Mutations in a nanobody designed against a 23S rRNA methyltransferase

The binder, a 118-residue nanobody, covers a surface of helices and adjoining loops on the 23S rRNA (guanine(745)-N(1))-methyltransferase from Planctomycetaceae. All structures and binding effects described here are predicted by computation, not measured in a laboratory.

Target sequence: MTESSLVRRLAGVPRLFDALRWMLEGGYRGHHGVVARHLNNVGRVLDLGCGTGIYAPFFPPDSYVGADLSEAYIAAAQAKFPGHRFVVQDGTRTSFQEAEFDACMISGVLHHLDDSQAAQLLEEASRVVRPGGTIVVWEDIPSRWWNGVGHVIHRLDLGNHIRSPEGYRQLLQRHFTIVCSEHMRSGAMDYQVFQAKRPAAL

Starting nanobody: QVQLQESGGGLVQAGGSLRLSCAGSGRTDLIDRMAWFRQAPGKEREFVSSIILDVGFTVYRDSVKGRFTIARDNAANAVYLQMNSLKPEDTAVYYCAATVLFDPPPYWGQGTQVTVSS

Folding the sequences together gives this model.
Amino acid sequence: MTESSLVRRLAGVPRLFDALRWMLEGGYRGHHGVVARHLNNVGRVLDLGCGTGIYAPFFPPDSYVGADLSEAYIAAAQAKFPGHRFVVQDGTRTSFQEAEFDACMISGVLHHLDDSQAAQLLEEASRVVRPGGTIVVWEDIPSRWWNGVGHVIHRLDLGNHIRSPEGYRQLLQRHFTIVCSEHMRSGAMDYQVFQAKRPAAL
Amino acid sequence: QVQLQESGGGLVQAGGSLRLSCAGSGRTDLIDRMAWFRQAPGKEREFVSSIILDVGFTVYRDSVKGRFTIARDNAANAVYLQMNSLKPEDTAVYYCAATVLFDPPPYWGQGTQVTVSS
């Protein structure tokens, strides 16, 4: 087997799952809107749990760092977005300095973490974002009882810790002051979006 | 499977303007982002500007903000880079890049030379 044949096989499996999710999310237009509305011109941004880096193009390379625990996702992100910086990091314990970033985004991460892990991630996000800096978080929420398509999609979503909007709010309020929250529909999926700030020093 | 062709490069006096064009052919319906990069002699390739096609969101390198504008051509499967107030430090080969949905690496054009004389 040649290297190009192996590469095609590996790319084919992730592409199939990506294509199915893309269709279910209606092309991710809702997510693109969240970034455009809440993260425009915010300074240096940490994309904590960036996966394959799909939001990197919304930011100048000098203003963006993507961090993820997966070496494979980081390698894919670097290949796809060669101008942007991606690093392998444990989001609960990064090597970033205190107050290194003006903003942090956390998208689709918390619903994979239990409350202890989520609290550790948010504590680390608070540490690396400057006082008065911006946090934007958006996550899956349970489908409404009349949304049969949404219920099927949530069963296909592999997240173990999908919470109510209030559940996510309670996690965030330990470290941040919520400035804005909104519901967002992305295709058949329902999300809660929070824009919050790290408090200035007391 | 996507081919990109840049055009519009050339020689221009400092303070002048050029418009670069990038036309895509092949499987262009899956392109979600287009970008411009540049490479001066002896330097690394650097980001200049990009556009996310579905929402029209644009991003610029700080040194070109206010001077360069990226836009989509309404009539063609193409993007433009309008470059105003050109400076000698803008001299480089300019490359168009396109990100295709579900493909990891971007597709690159062959480049077009921009030379800004003082």

Numbering is sequential along each chain, with no antibody scheme applied. All mutations are in the binder. Each mutant is built from and compared with the reference, the best design so far.

(1) R33Y/D54S changes R33 in CDR1, which lies against target P57 and F81, and D54 in CDR2, which hydrogen-bonds to target H32. The modelled interface improves greatly, and this mutant becomes the reference. Y33 keeps both partners, while S54 makes no stable contact. Binder F37 gains target G83, and binder V55 and F57 ease away from target H32 and A36, respectively. An aromatic ring plausibly suits proline and phenylalanine better than a charged side chain does, but either mutation could contribute.

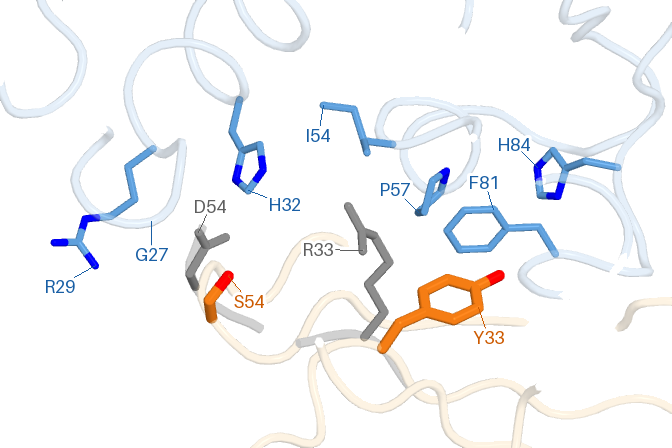
R33Y/D54S, with old side chains in gray, new ones in orange and target residues, including H32, P57 and F81, in blue. Dashes in these pictures mark polar contacts in a single prediction; the discussion ignores those that don't recur across predictions.

(2) F57Y/D103E alters F57 in CDR2, which rests on target F58, and D103 in CDR3, which forms a salt bridge with target R15. Predicted affinity is essentially unchanged, and the reference stays. Y57 retains target F58, but E103 only grazes R15, suggesting that this salt bridge is not critical.

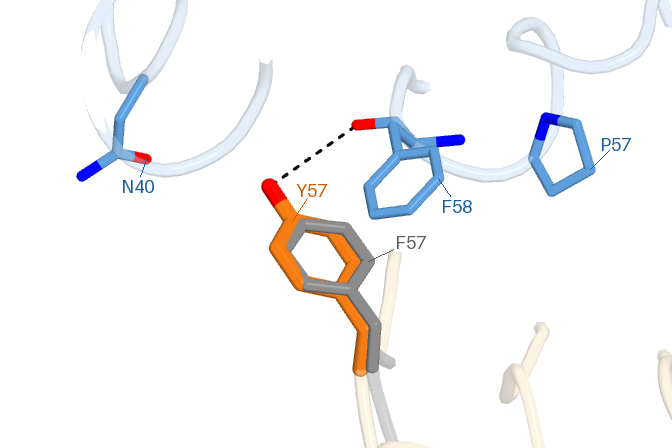
F57Y beside target N40, P57 and F58.

(3) Y33F/V55Y removes the hydroxyl from the ring facing target P57 and F81 and enlarges a CDR2 residue that just brushes target H32. The mutant comes out far behind in the prediction. F33 keeps its partners, Y55 reaches target H32, G33 and A36, and binder F57 regains A36. However, binder P106 loses target K80 and binder W108 loses target P82. The bulky Y55 may tilt the nanobody, or the missing hydroxyl may matter.

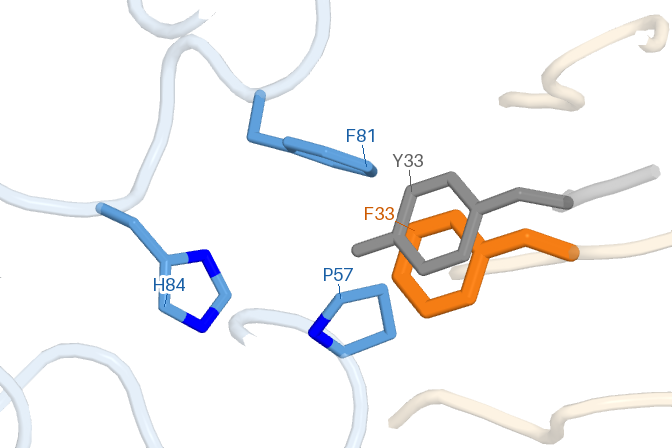
Y33F near target P57, F81 and H84.

(4) V59T places a hydroxyl on a CDR2 side chain that meets target F58, F59 and P60. Predicted affinity is lower. Threonine has nearly the shape of valine and touches the same residues, so the likely cost is a polar group in a nonpolar setting.

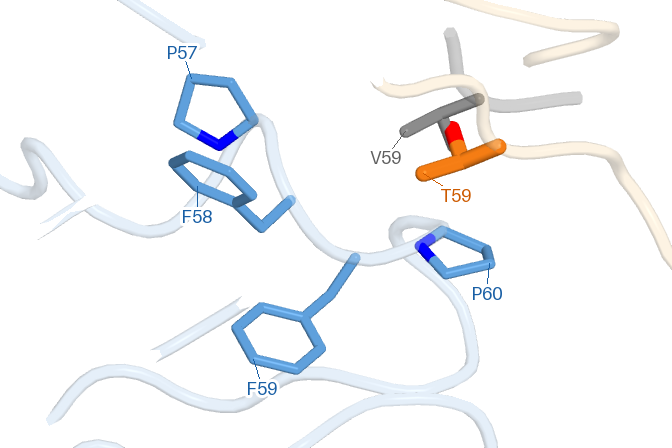
V59T alongside target F58, F59 and P60.

(5) I52M/P106D replaces I52 in CDR2, seated on target P57 and F58, and P106 in CDR3, next to target K80 and P82. The modelled interface deteriorates sharply. No reliable binding arrangement emerges, so new contacts cannot be assigned. Both mutations trade a compact hydrophobic residue for a more flexible or charged one, and either could be responsible.

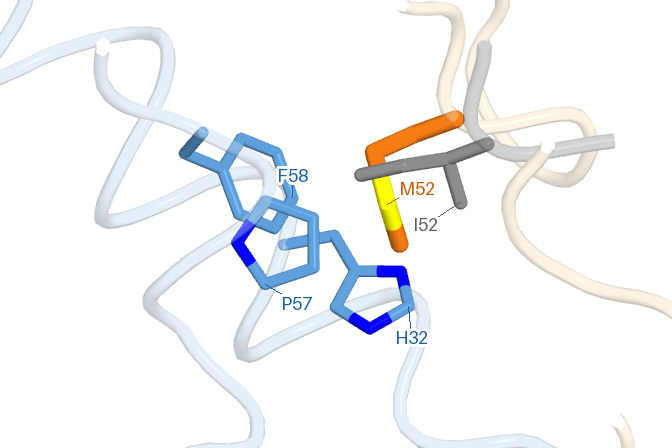
I52M with target H32, P57 and F58.

(6) F57L/F102M removes the ring on target F58 and a CDR3 ring that lies across target D18, A19 and W22; F102 also makes a backbone hydrogen bond to target R15. Predicted affinity is much lower. L57 still touches target F58, but M102 retains only A19. Binder V59 also loses target F58, and binder P106 loses target K80. Methionine probably covers this helix less well than a flat ring, although L57 may share the blame.

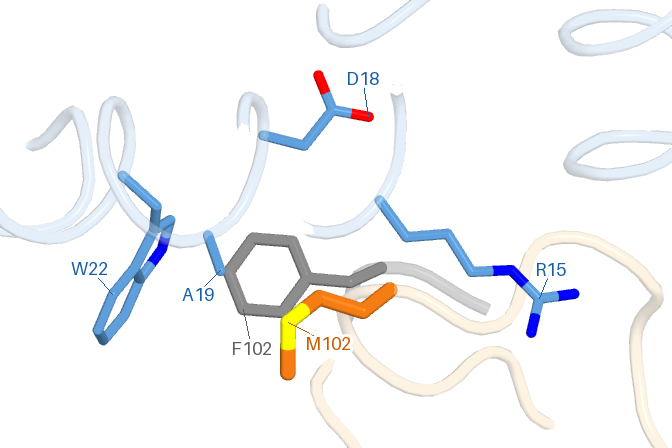
F102M near target R15, D18, A19 and W22.

(7) F57L/F102I changes the same rings, on target F58 and the R15–W22 stretch, this time with a branched residue at 102. In the prediction, the mutant falls far behind. The pose shifts: L57 stays on target F58, but I102 moves to target Y28. Binder F37 gains target P82, while binder V59 and P106 lose target F58 and P82, respectively. Binder D62 also approaches target D62, a potentially repulsive pairing. The rings may help hold the nanobody in register.

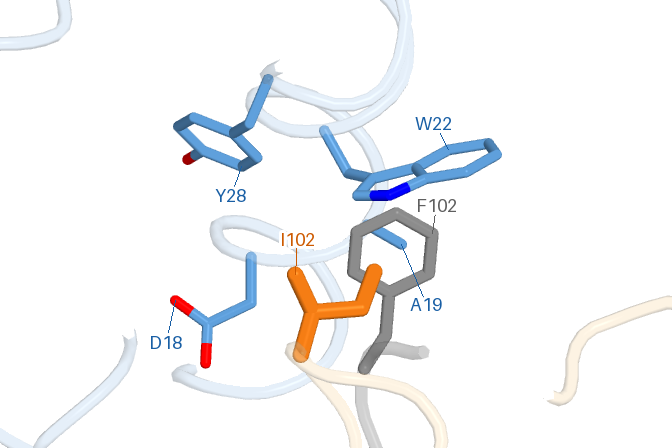
F102I with target D18, A19, W22 and Y28, the old binder superimposed on the new pose.

(8) V55N/V59Y mutates the valine at the edge of target H32 and the one against target F58, F59 and P60. A large drop in predicted affinity follows, and the nanobody cannot be placed with confidence. Tyrosine may be too large for position 59, though an effect of the polar N55 cannot be excluded.

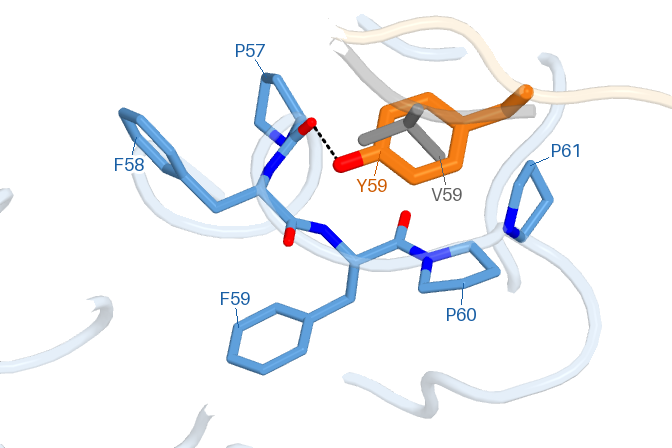
V59Y near target F58, F59, P60 and P61.

(9) F57Y, now alone, adds a hydroxyl to the ring on target F58. The mutant comes out level in the prediction and is not retained. Y57 touches target A36 as well as F58, while binder F102 loses its backbone hydrogen bond to target R15. The hydroxyl appears tolerated but brings no net benefit.

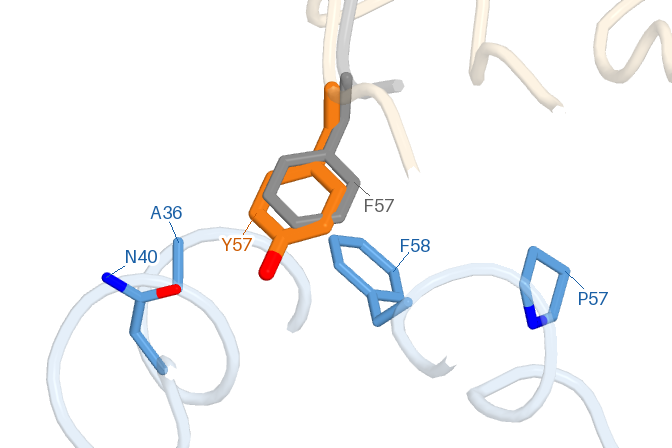
F57Y among target A36, N40, P57 and F58.

(10) Y33M substitutes a flexible chain for the ring against target P57 and F81. The modelled interface deteriorates severely. M33 touches the same residues, so the contacts alone do not explain the loss. Hydrophobicity seems insufficient here, and tyrosine's flat shape, its hydroxyl or both may be needed.

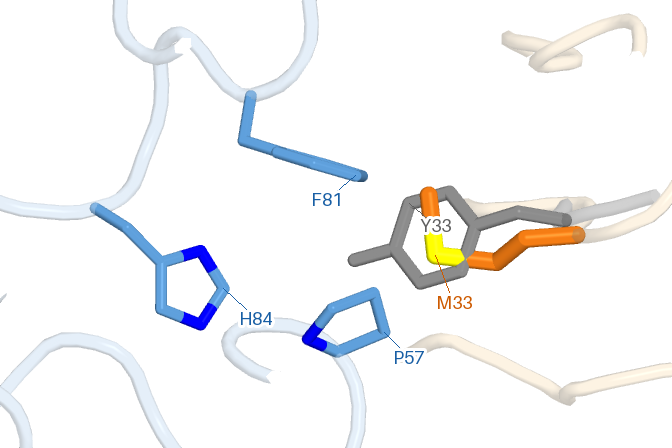
Y33M facing target P57, F81 and H84.

(11) Y33R/D103E restores arginine at the site on target P57 and F81 and lengthens the acid paired with target R15. Predicted affinity is lower. R33 touches only P57, whereas E103 lies against R15 and keeps the salt bridge. Since D103E was tolerated in mutant 2, the loss of tyrosine is the likelier cause.

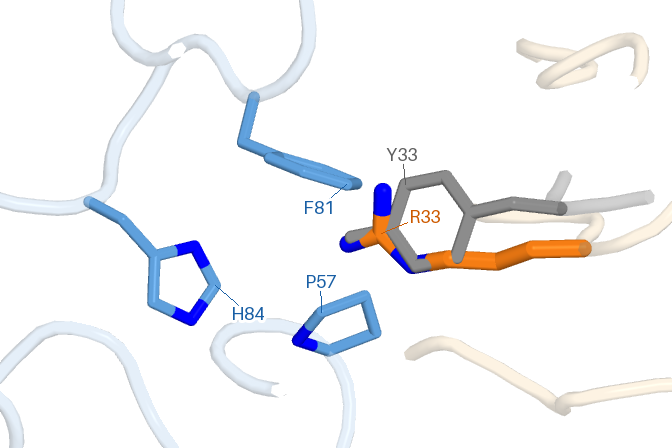
Y33R next to target P57, F81 and H84.

(12) S50D/F102L puts a charge on a CDR2 residue that skims target P57 and replaces the ring on target D18, A19 and W22. This mutant trails far behind in the prediction, with no dependable pose. A carboxylate near a nonpolar patch could be costly, as could the loss of the ring.

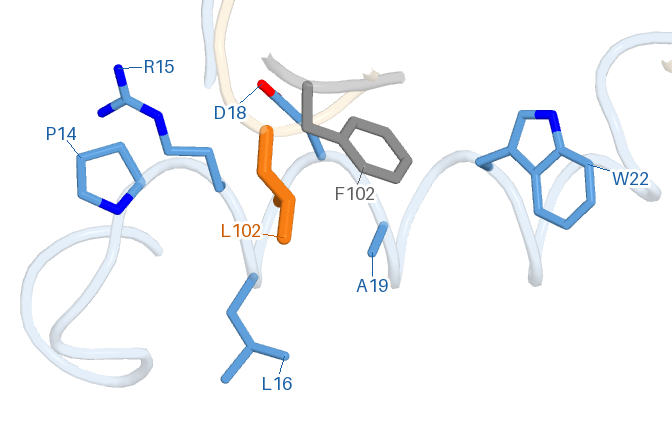
F102L with target R15, D18, A19 and W22.

(13) T99M/F102V changes T99 in CDR3, which touches target K80, and shrinks the residue spanning target D18, A19 and W22. Predicted affinity is much lower. M99 reaches target F81 as well as K80, and binder P104 gains a contact with K80, but V102 keeps only D18. Every mutant lacking F102 has fared poorly, which points to its ring, although each carries a second mutation.

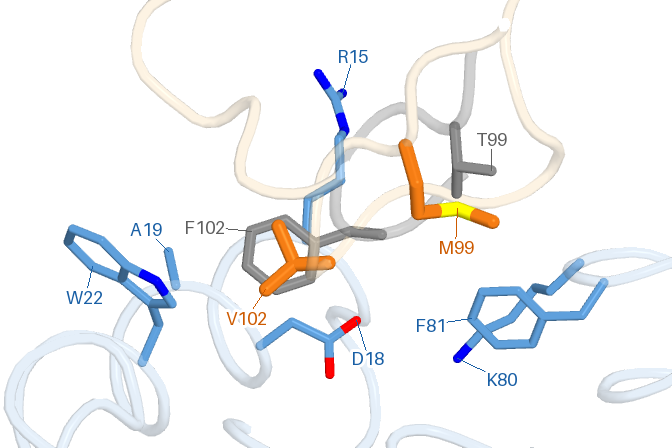
F102V and T99M with target D18, A19, W22, K80 and F81.

(14) Y33D/I52F alters both residues resting on target P57, which also touch target F81 and F58, respectively. The modelled interface deteriorates greatly, and the binding arrangement is too uncertain to interpret. Aspartate probably suits this nonpolar surface poorly, and F52 may crowd it.

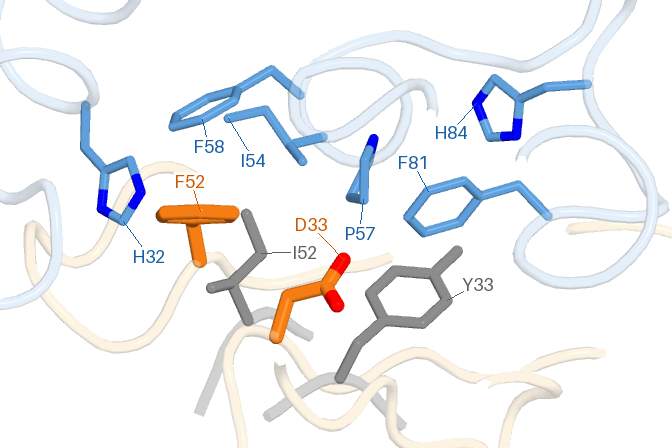
I52F and Y33D around target P57, F58 and F81.

(15) V55I/F57W enlarges the valine that brushes target H32 and the ring on target F58. The mutant comes out ahead in the prediction and becomes the reference. I55 now touches target F58. W57 spans target A36, N40 and F58 and hydrogen-bonds to the F58 backbone, while binder P106 loses target P82. The indole offers a broader face and an NH donor, a plausible advantage, but the two mutations are not separated.

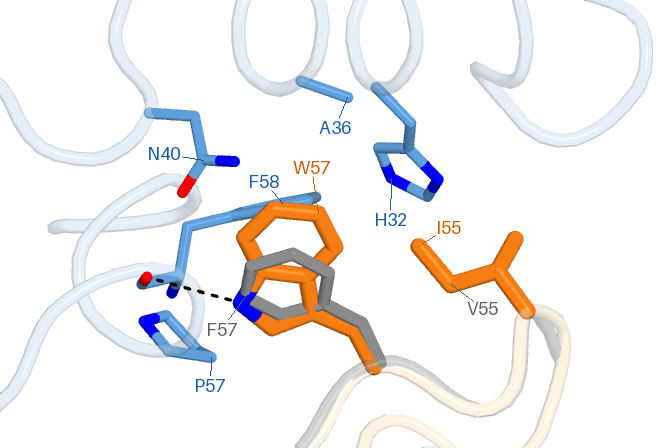
F57W and V55I with target H32, A36, N40 and F58.

(16) P105V replaces a CDR3 proline in marginal contact with target A79. The modelled interface improves, and the mutation is carried forward. V105 settles against A79, binder D103 gains a backbone hydrogen bond to target K80, and binder P106 recovers target P82. Removing the proline's constraint may let the loop fit the end of this helix more closely.

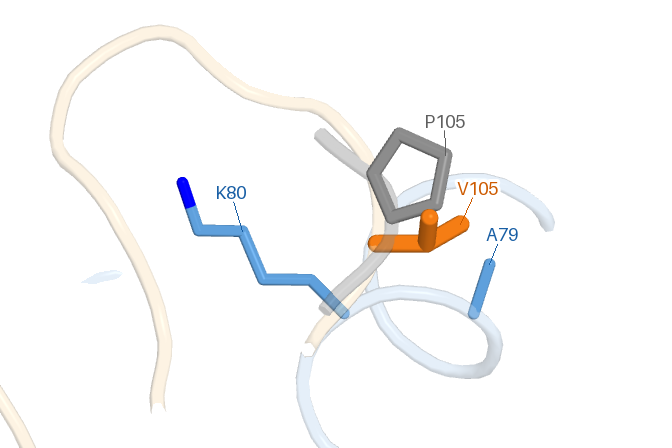
P105V beside target A79 and K80.

(17) I55L moves the branch point of a side chain touching target F58. Predicted affinity holds about steady, so I55 is kept. L55 reaches target H32 as well as F58, and either aliphatic shape seems to fit.

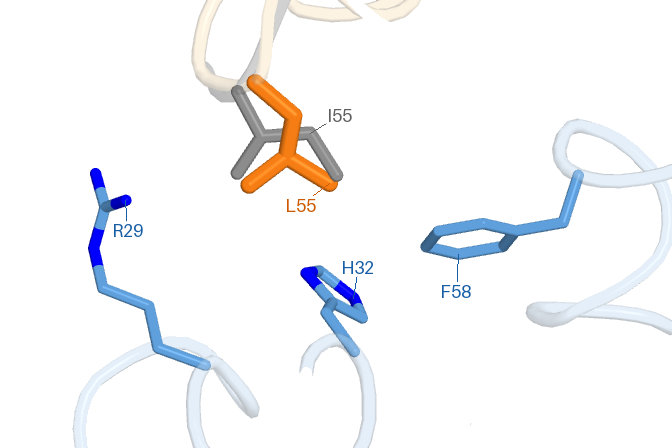
I55L near target R29, H32 and F58.

The best design overall is mutant 16, which carries R33Y/D54S/V55I/F57W/P105V. Its interface is modelled with confidence, and its predicted affinity is much higher than that of the starting nanobody.

Final nanobody: QVQLQESGGGLVQAGGSLRLSCAGSGRTDLIDYMAWFRQAPGKEREFVSSIILSIGWTVYRDSVKGRFTIARDNAANAVYLQMNSLKPEDTAVYYCAATVLFDPVPYWGQGTQVTVSS

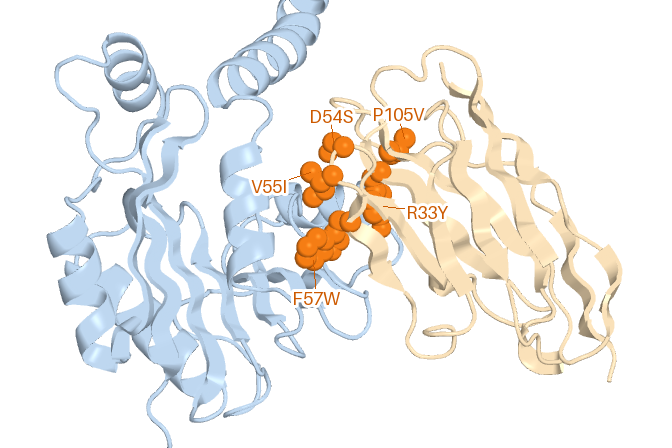
The final complex, with the target in pale blue, the binder in pale orange and side chains that differ from the start as orange spheres.

The predictions favor a binder that covers the target's P57–P60 stretch and F81 with well-fitted, largely nonpolar side chains. On the binder, that means tyrosine at 33, isoleucine at 52, isoleucine or leucine at 55, valine at 59 and an aromatic residue at 57, with tryptophan in the best design. In CDR3, they favor keeping F102 against target D18, A19 and W22, with valine at 105 beside target A79 and proline at 106 against target K80 and P82. Either acid appears acceptable at binder 103, near target R15, and the hydrogen bond from binder 54 to target H32 seems dispensable.

The clearest changes to avoid are methionine at binder 33 and threonine at 59. Paired mutations also argue, less directly, against aliphatic residues at 102, tyrosine at 55 or 59, and charges at 33 or 50. Touching more of the target does not by itself raise predicted affinity; the shape and polarity of each side chain appear to matter more.